The target is the antirestriction protein ArdA from Bacillales: MEVRIYVANLAKYNEGKLVGKWLTLPLRSEELEERLKQILGEDEEYAIHDYEAPFSINEYDDVFAINEAAAVLARYDSRVVIALCECVDNVEEVVRLLESGDYSVYFDVDNLCDVAAEMIDEGCFGSVPSSLVYYIDYESIARDLKMDGWHMNYELRVAVRRHS

The starting binder is a nanobody (VHH): QLQLVESGGGLVQAGGSLRLSCTASGRTFIMGWFRQGPGKEREFVARIFWRAGSTYYADSVKGRFTISRDNAKNTLYLQMNSLKSEDTAVYYCAAILEARDGDDNDYDSWGKGTRVTVSS

This is the structural model for those sequences.
């Protein structure tokens, strides 16, 4: 998973010119400063005119703040990062969740019924007599899981739930 | 391959308005409008960064033309108001599919154009 931003020289843009570069984040702060200086030259202002990231980036966002978030996100499993970004519309909150561990995850699941099955096997609902296993209504459990905040990413085969 | 299909051209009296549309078959970085008047070279009219929505206009159309887009329909618009006879041209939709490093990027794709005629 990469965070890439197209950083444009705003002064040149306002003159009708397309001066800018794609930056792949994270970078060391000194390198980011150097890259911005190369884009800006003697000019002072930039704008983000395009991006590729699992979270939303606004045109006038602080590139250093985005870089800091990208550095944190890079330390975690990309499936977890992407799934949390899909259900949390604030990258600062995703960072907080990742760093504090205030989330649950199941990997290698195709739907919330699979999650329900794994939760049963782990004893999350207590012991289930073997004589009753075939009567379990996994669809009803999955529906409750979704209402409780479980989010499924079908392509990555991962389910997450934030705890807050 | 990106396909661009323009529509909305026609005959209009000076002072009138027209709205041009351009539907793209895929994702773009920048979309824009160019025009070529009788006996003239093709000239830039307006452009928009697709994701950011930031716009830029040629001086000759500032305040009269508005470029916009509808992300859900993958459609670019040009609202042309207060039309003048010098706005008579074939209007082309163009796109840059992805940014490249360096100064000015060449437009990768062009529509076939739609004719706008402004009569006195």

The site on ArdA comprises helical residues Y13 to E15, strand residues Y6, V19 to W22 and I48 to Y51, and loop residues G16 to L18 and I57 to E59. Numbering runs sequentially along each chain and follows no antibody scheme. None of these binders has been made or assayed, so structures and binding effects alike are predictions. Each round applies substitutions to the template, the best design so far, and is judged against it.

Round 1 substitutes A to F at position 52, and predicted affinity increases. The starting binder cannot be placed reliably on the target, whereas the variant settles with F52 against target I48, H49, Y51, N58 and E59. The broad ring plausibly helps seat the binder between strand and loop. This variant becomes the template.

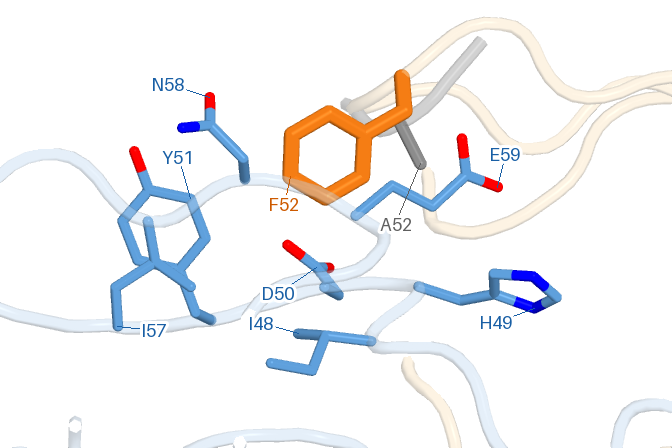
A to F at position 52 beside target I48 to Y51 and I57 to E59, with the old side chain gray, the new one orange and target residues blue. In every panel, a dashed line is a polar contact in that particular model; only those that persist from model to model count as bonds in the text.

Round 2 combines I to A at position 30 with D to N at position 104, giving an increase in predicted affinity. Binder I30 rests against target L18, while A30 has no lasting contact. Conversely, D104 has no stable partner, while N104 forms a backbone-to-backbone hydrogen bond with that same leucine. The contributions cannot be separated, and both substitutions are carried forward.

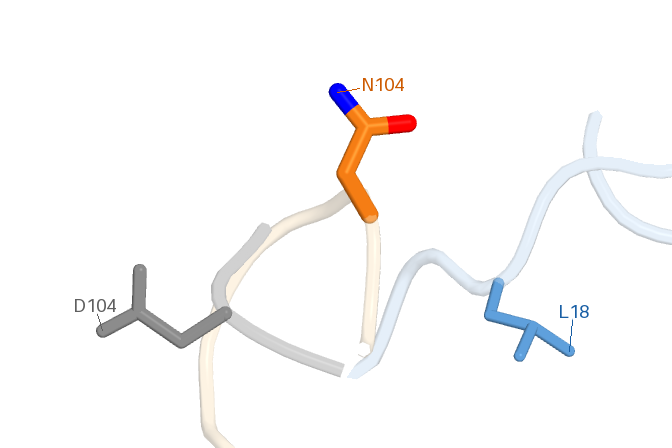
D to N at position 104 near target L18, with the old binder superimposed on the new pose.

In round 3, F to D at position 52 sharply decreases predicted affinity. The ring's packing against target I48, H49, Y51 and I57 to E59 gives way to a complex with no dependable arrangement. A carboxylate is probably costly to bury, particularly beside target E59. The template keeps F52.

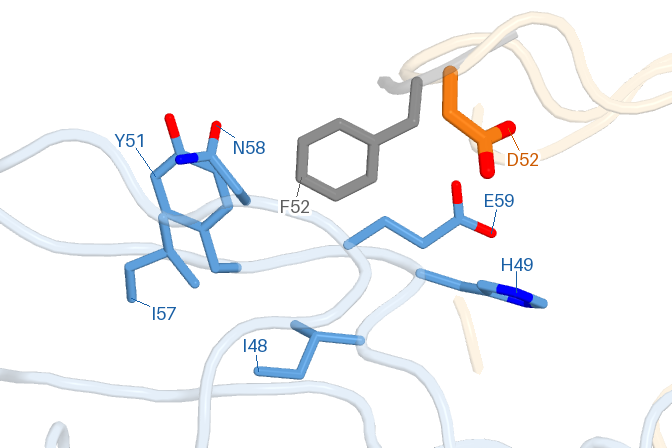
F to D at position 52 among target I48, H49, Y51 and I57 to E59.

Round 4 pairs R to Y at position 47 with S to H at position 54, and predicted affinity decreases. Binder Y47 retains the arginine's contact with target L18 and adds Y13. Binder H54 keeps the serine's hydrogen bond to target E59 and also packs against it. These added contacts do not explain the decrease, and neither substitution is retained.

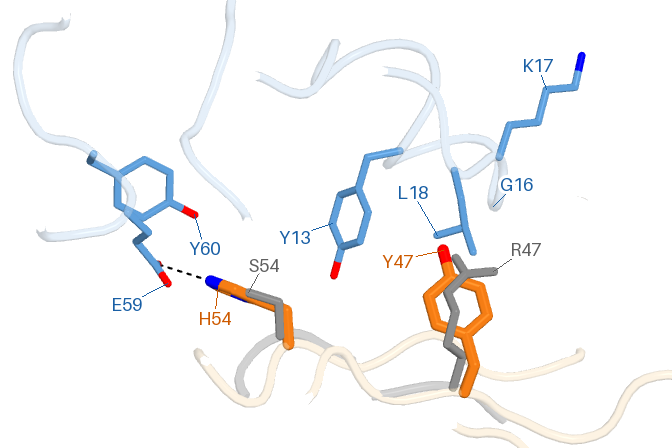
R to Y at position 47 and S to H at position 54, with target Y13, L18 and E59.

Round 5 introduces Y to R at position 56 and R to T at position 100; the result is a decrease in predicted affinity. Binder Y56 lies across target E15 and G16, but R56 touches only G16. Position 100 keeps its backbone hydrogen bond to target Y6. Lost aromatic packing is a plausible cause, although the pairing leaves this uncertain. The template stands.

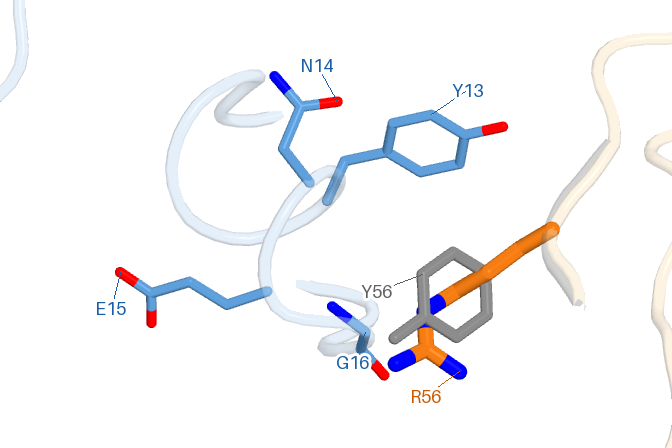
Y to R at position 56 beside target Y13 to G16.

With A to V at position 99 in round 6, predicted affinity decreases steeply. Binder A99 touches target Y6 and hydrogen-bonds through its backbone to W22. Valine touches both rings but loses the bond. The hydrogen bonds from binder R100 to target Y6 and from binder D101 to target W22 also disappear, as does the packing of binder F29 against target H49. The branched side chain seems to displace a closely fitted loop, and alanine stays.

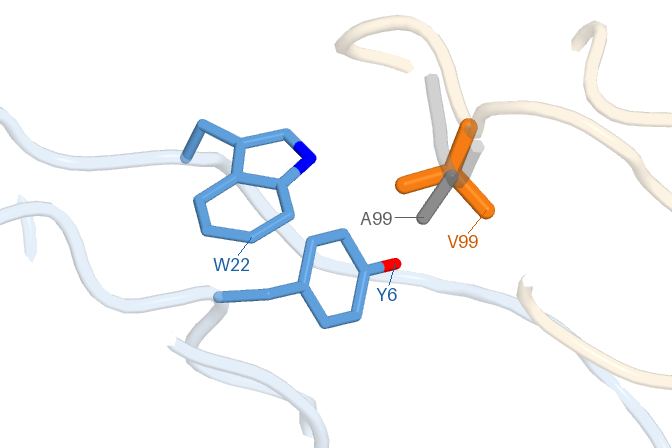
A to V at position 99 with target Y6 and W22.

Round 7 makes F to I at position 49 and F to Q at position 52, producing a large increase in predicted affinity. Binder I49 keeps contact with target Y13 and H49 but releases L18. Binder Q52 packs less widely than the ring, against target H49 and E59, while its amide hydrogen-bonds to the backbone of target I48 and I57. New hydrogen bonds also join binder R51 to target Y51 and the backbone of binder S54 to target Y13. The pair may let this face sit closer, and both enter the template.

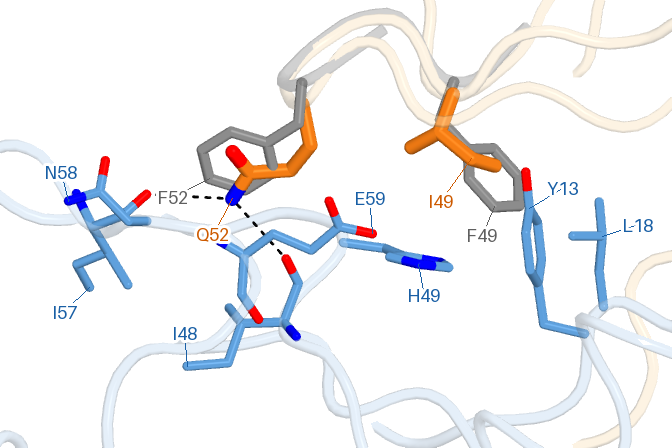
F to I at position 49 and F to Q at position 52, with target Y13, L18, I48, H49 and I57 to E59.

Round 8 applies Q to A at position 52 and N to D at position 104, leaving predicted affinity about the same. Binder A52 still touches target H49 and E59 but lacks the glutamine's hydrogen bonds, and D104 gives up the asparagine's contacts with target Y6 and L18. In possible compensation, binder N105 bonds to those residues, and binder D101 forms a salt bridge with target K21. The template is unchanged. This variant differs from the start only by A30 and I49, so with those present, position 52 apparently needs no large side chain.

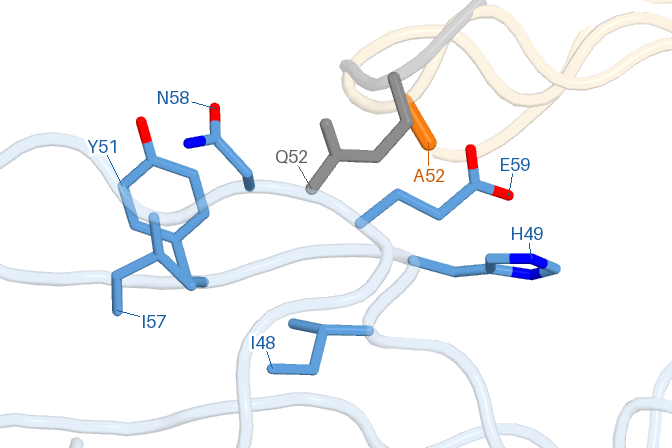
Q to A at position 52 among target I48, H49, Y51 and I57 to E59.

In round 9, F to H at position 29 and Y to R at position 56 together decrease predicted affinity. Binder F29 packs against target Y6, H49 and D50, whereas histidine keeps H49, hydrogen-bonds to D50 and loses Y6. Binder R56 again loses target E15, though it bonds to the backbone of N14. Binder R27 gains a salt bridge with target E52, and binder N105 a bond to the target L18 backbone. The polar gains apparently fail to repay the lost packing, and the variant is set aside.

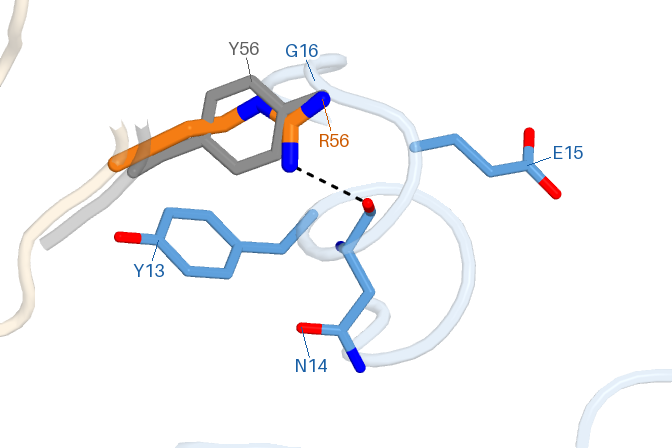
Y to R at position 56 with target Y13, N14, E15 and G16.

Round 10 substitutes Y to F at position 56, and predicted affinity holds steady. Either ring covers target E15 and G16, suggesting that the hydroxyl contributes little. Tyrosine remains in the template.

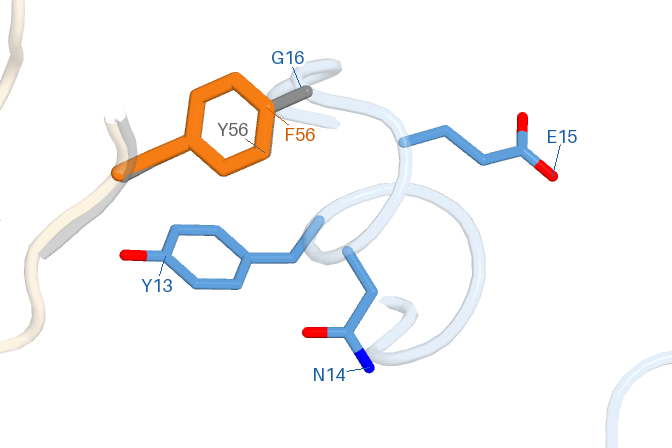
Y to F at position 56 beside target Y13 to G16.

G to S at position 102, in round 11, scarcely alters predicted affinity. The main-chain hydrogen bond with target G20 survives the added side chain. Nearby, binder N104 shifts to target K17, while binder N105 takes over the bonds to target Y6 and L18. The template keeps glycine.

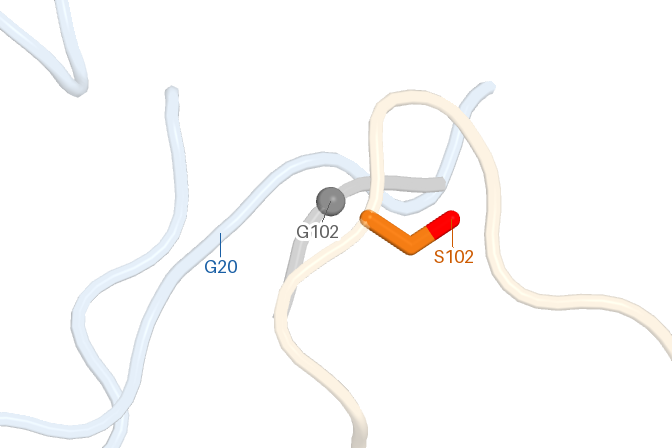
G to S at position 102 next to target G20.

Round 12 couples Q to A at position 52 with N to E at position 104, with essentially no change in predicted affinity. Alanine again preserves the packing without the glutamine's hydrogen bonds. Binder E104 finds no consistent partner, and N105 assumes the contacts with target Y6 and L18, which may cushion the loss. Neither substitution is adopted.

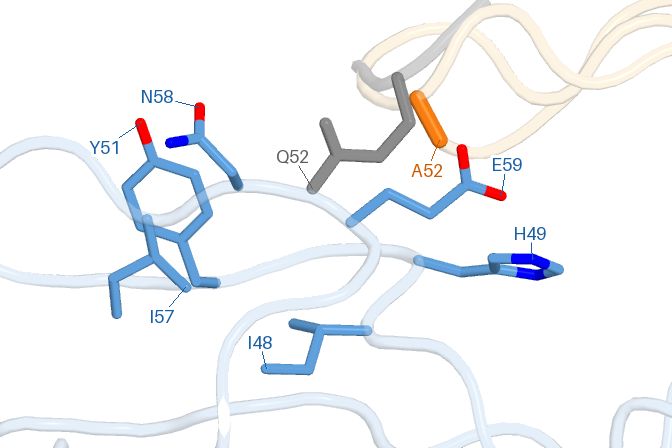
Q to A at position 52 with target I48, H49, Y51 and I57 to E59.

Round 13 substitutes R to Y at position 51, which decreases predicted affinity. The arginine forms a salt bridge with target D50, packs against target Y51 and hydrogen-bonds to its backbone and side chain. The replacement only grazes target H49 and D50. Positive charge and reach probably both matter here, and arginine is retained.

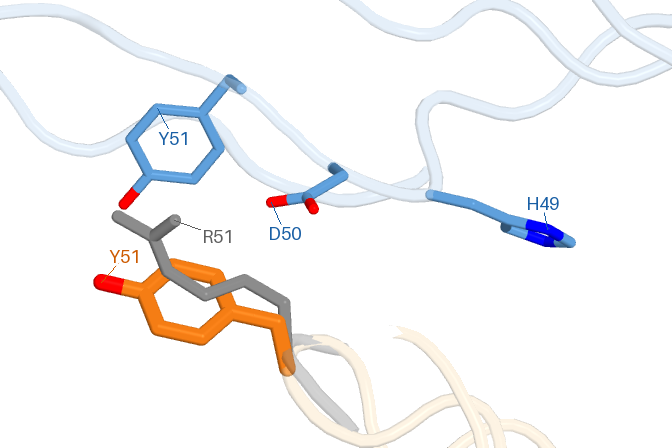
R to Y at binder position 51 with target H49, D50 and Y51.

After D to S at position 101 and D to H at position 103 in round 14, predicted affinity is roughly level. Like the aspartate, binder S101 touches target K21 and bonds to the W22 backbone, while position 103 still only brushes target L18 and V19. Binder A99 stops packing against target W22, and binder R100 and N104 lose their bonds to target Y6. Perhaps offsetting this, binder N105 bonds to target Y6 and L18, and binder N104 meets target K17. The template carries on unchanged.

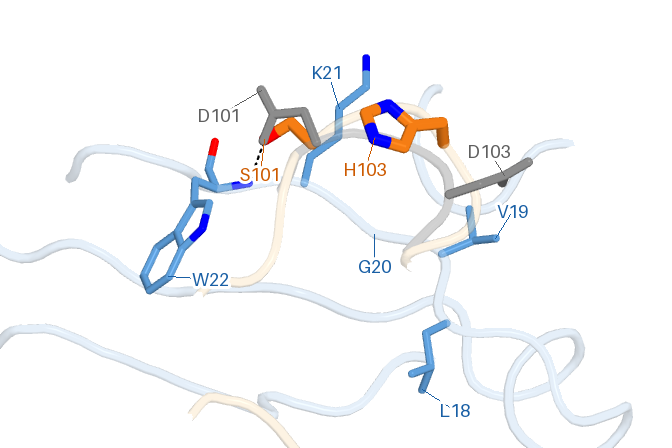
D to S at position 101 and D to H at position 103 along target L18 to W22.

Round 15 brings D to Y at position 101 and N to W at position 104, and predicted affinity decreases. Binder Y101 loses the hold on target K21 and W22, merely skimming V19 and G20. Binder W104 still touches target L18 but lacks the bonds to it and to Y6. Binder A99 also loses its packing with target W22, although binder R27 gains a salt bridge with target E52. The rings may together be too bulky for this loop, and neither is kept.

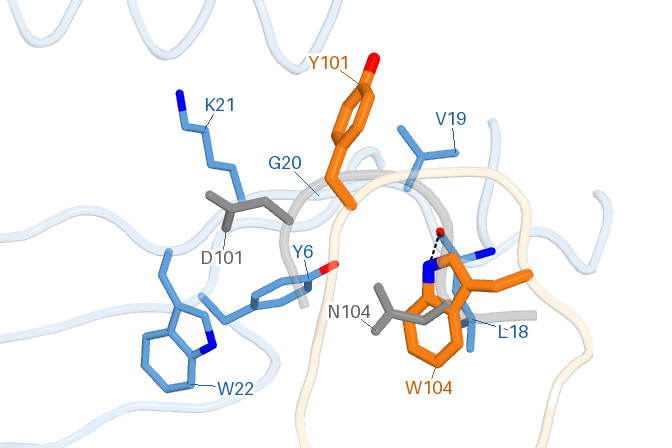
D to Y at position 101 and N to W at position 104, with target Y6 and L18 to W22.

The best design of the series is the template from round 7: QLQLVESGGGLVQAGGSLRLSCTASGRTFAMGWFRQGPGKEREFVARIIWRQGSTYYADSVKGRFTISRDNAKNTLYLQMNSLKSEDTAVYYCAAILEARDGDNNDYDSWGKGTRVTVSS

It differs from the start by I to A at position 30, F to I at position 49, A to Q at position 52 and D to N at position 104. Its predicted affinity is far higher, and its interface is modelled with confidence.

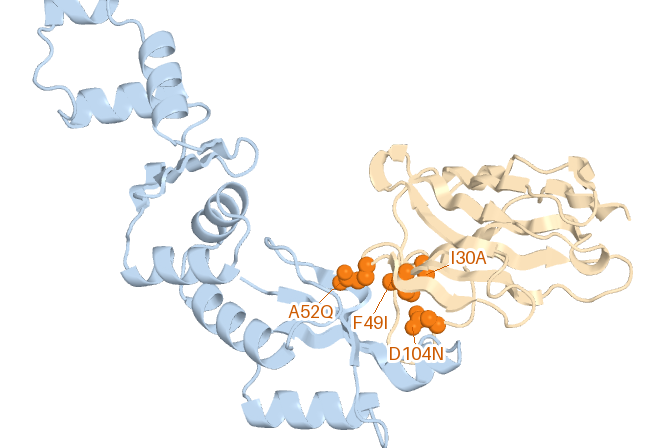
The whole final complex, with the target pale blue, the binder pale orange and side chains that differ from the start as orange spheres.

Against ArdA, the predictions favor a binder loop at positions 99 to 104 that lies close to target Y6 and L18 to W22, held largely by backbone hydrogen bonds. Alanine suits position 99, and a short polar residue suits 101, while 102 to 104 allow some variation. Elsewhere, they favor arginine at 51 facing target D50 and Y51, an aromatic ring at 56 over target E15 and G16, and probably phenylalanine at 29. The leading variants share A30, R47, I49 and S54, and in that setting either glutamine or alanine serves at 52. The predictions weigh most heavily against aspartate at 52 and valine at 99, and also against tyrosine at 51 and large rings at both 101 and 104.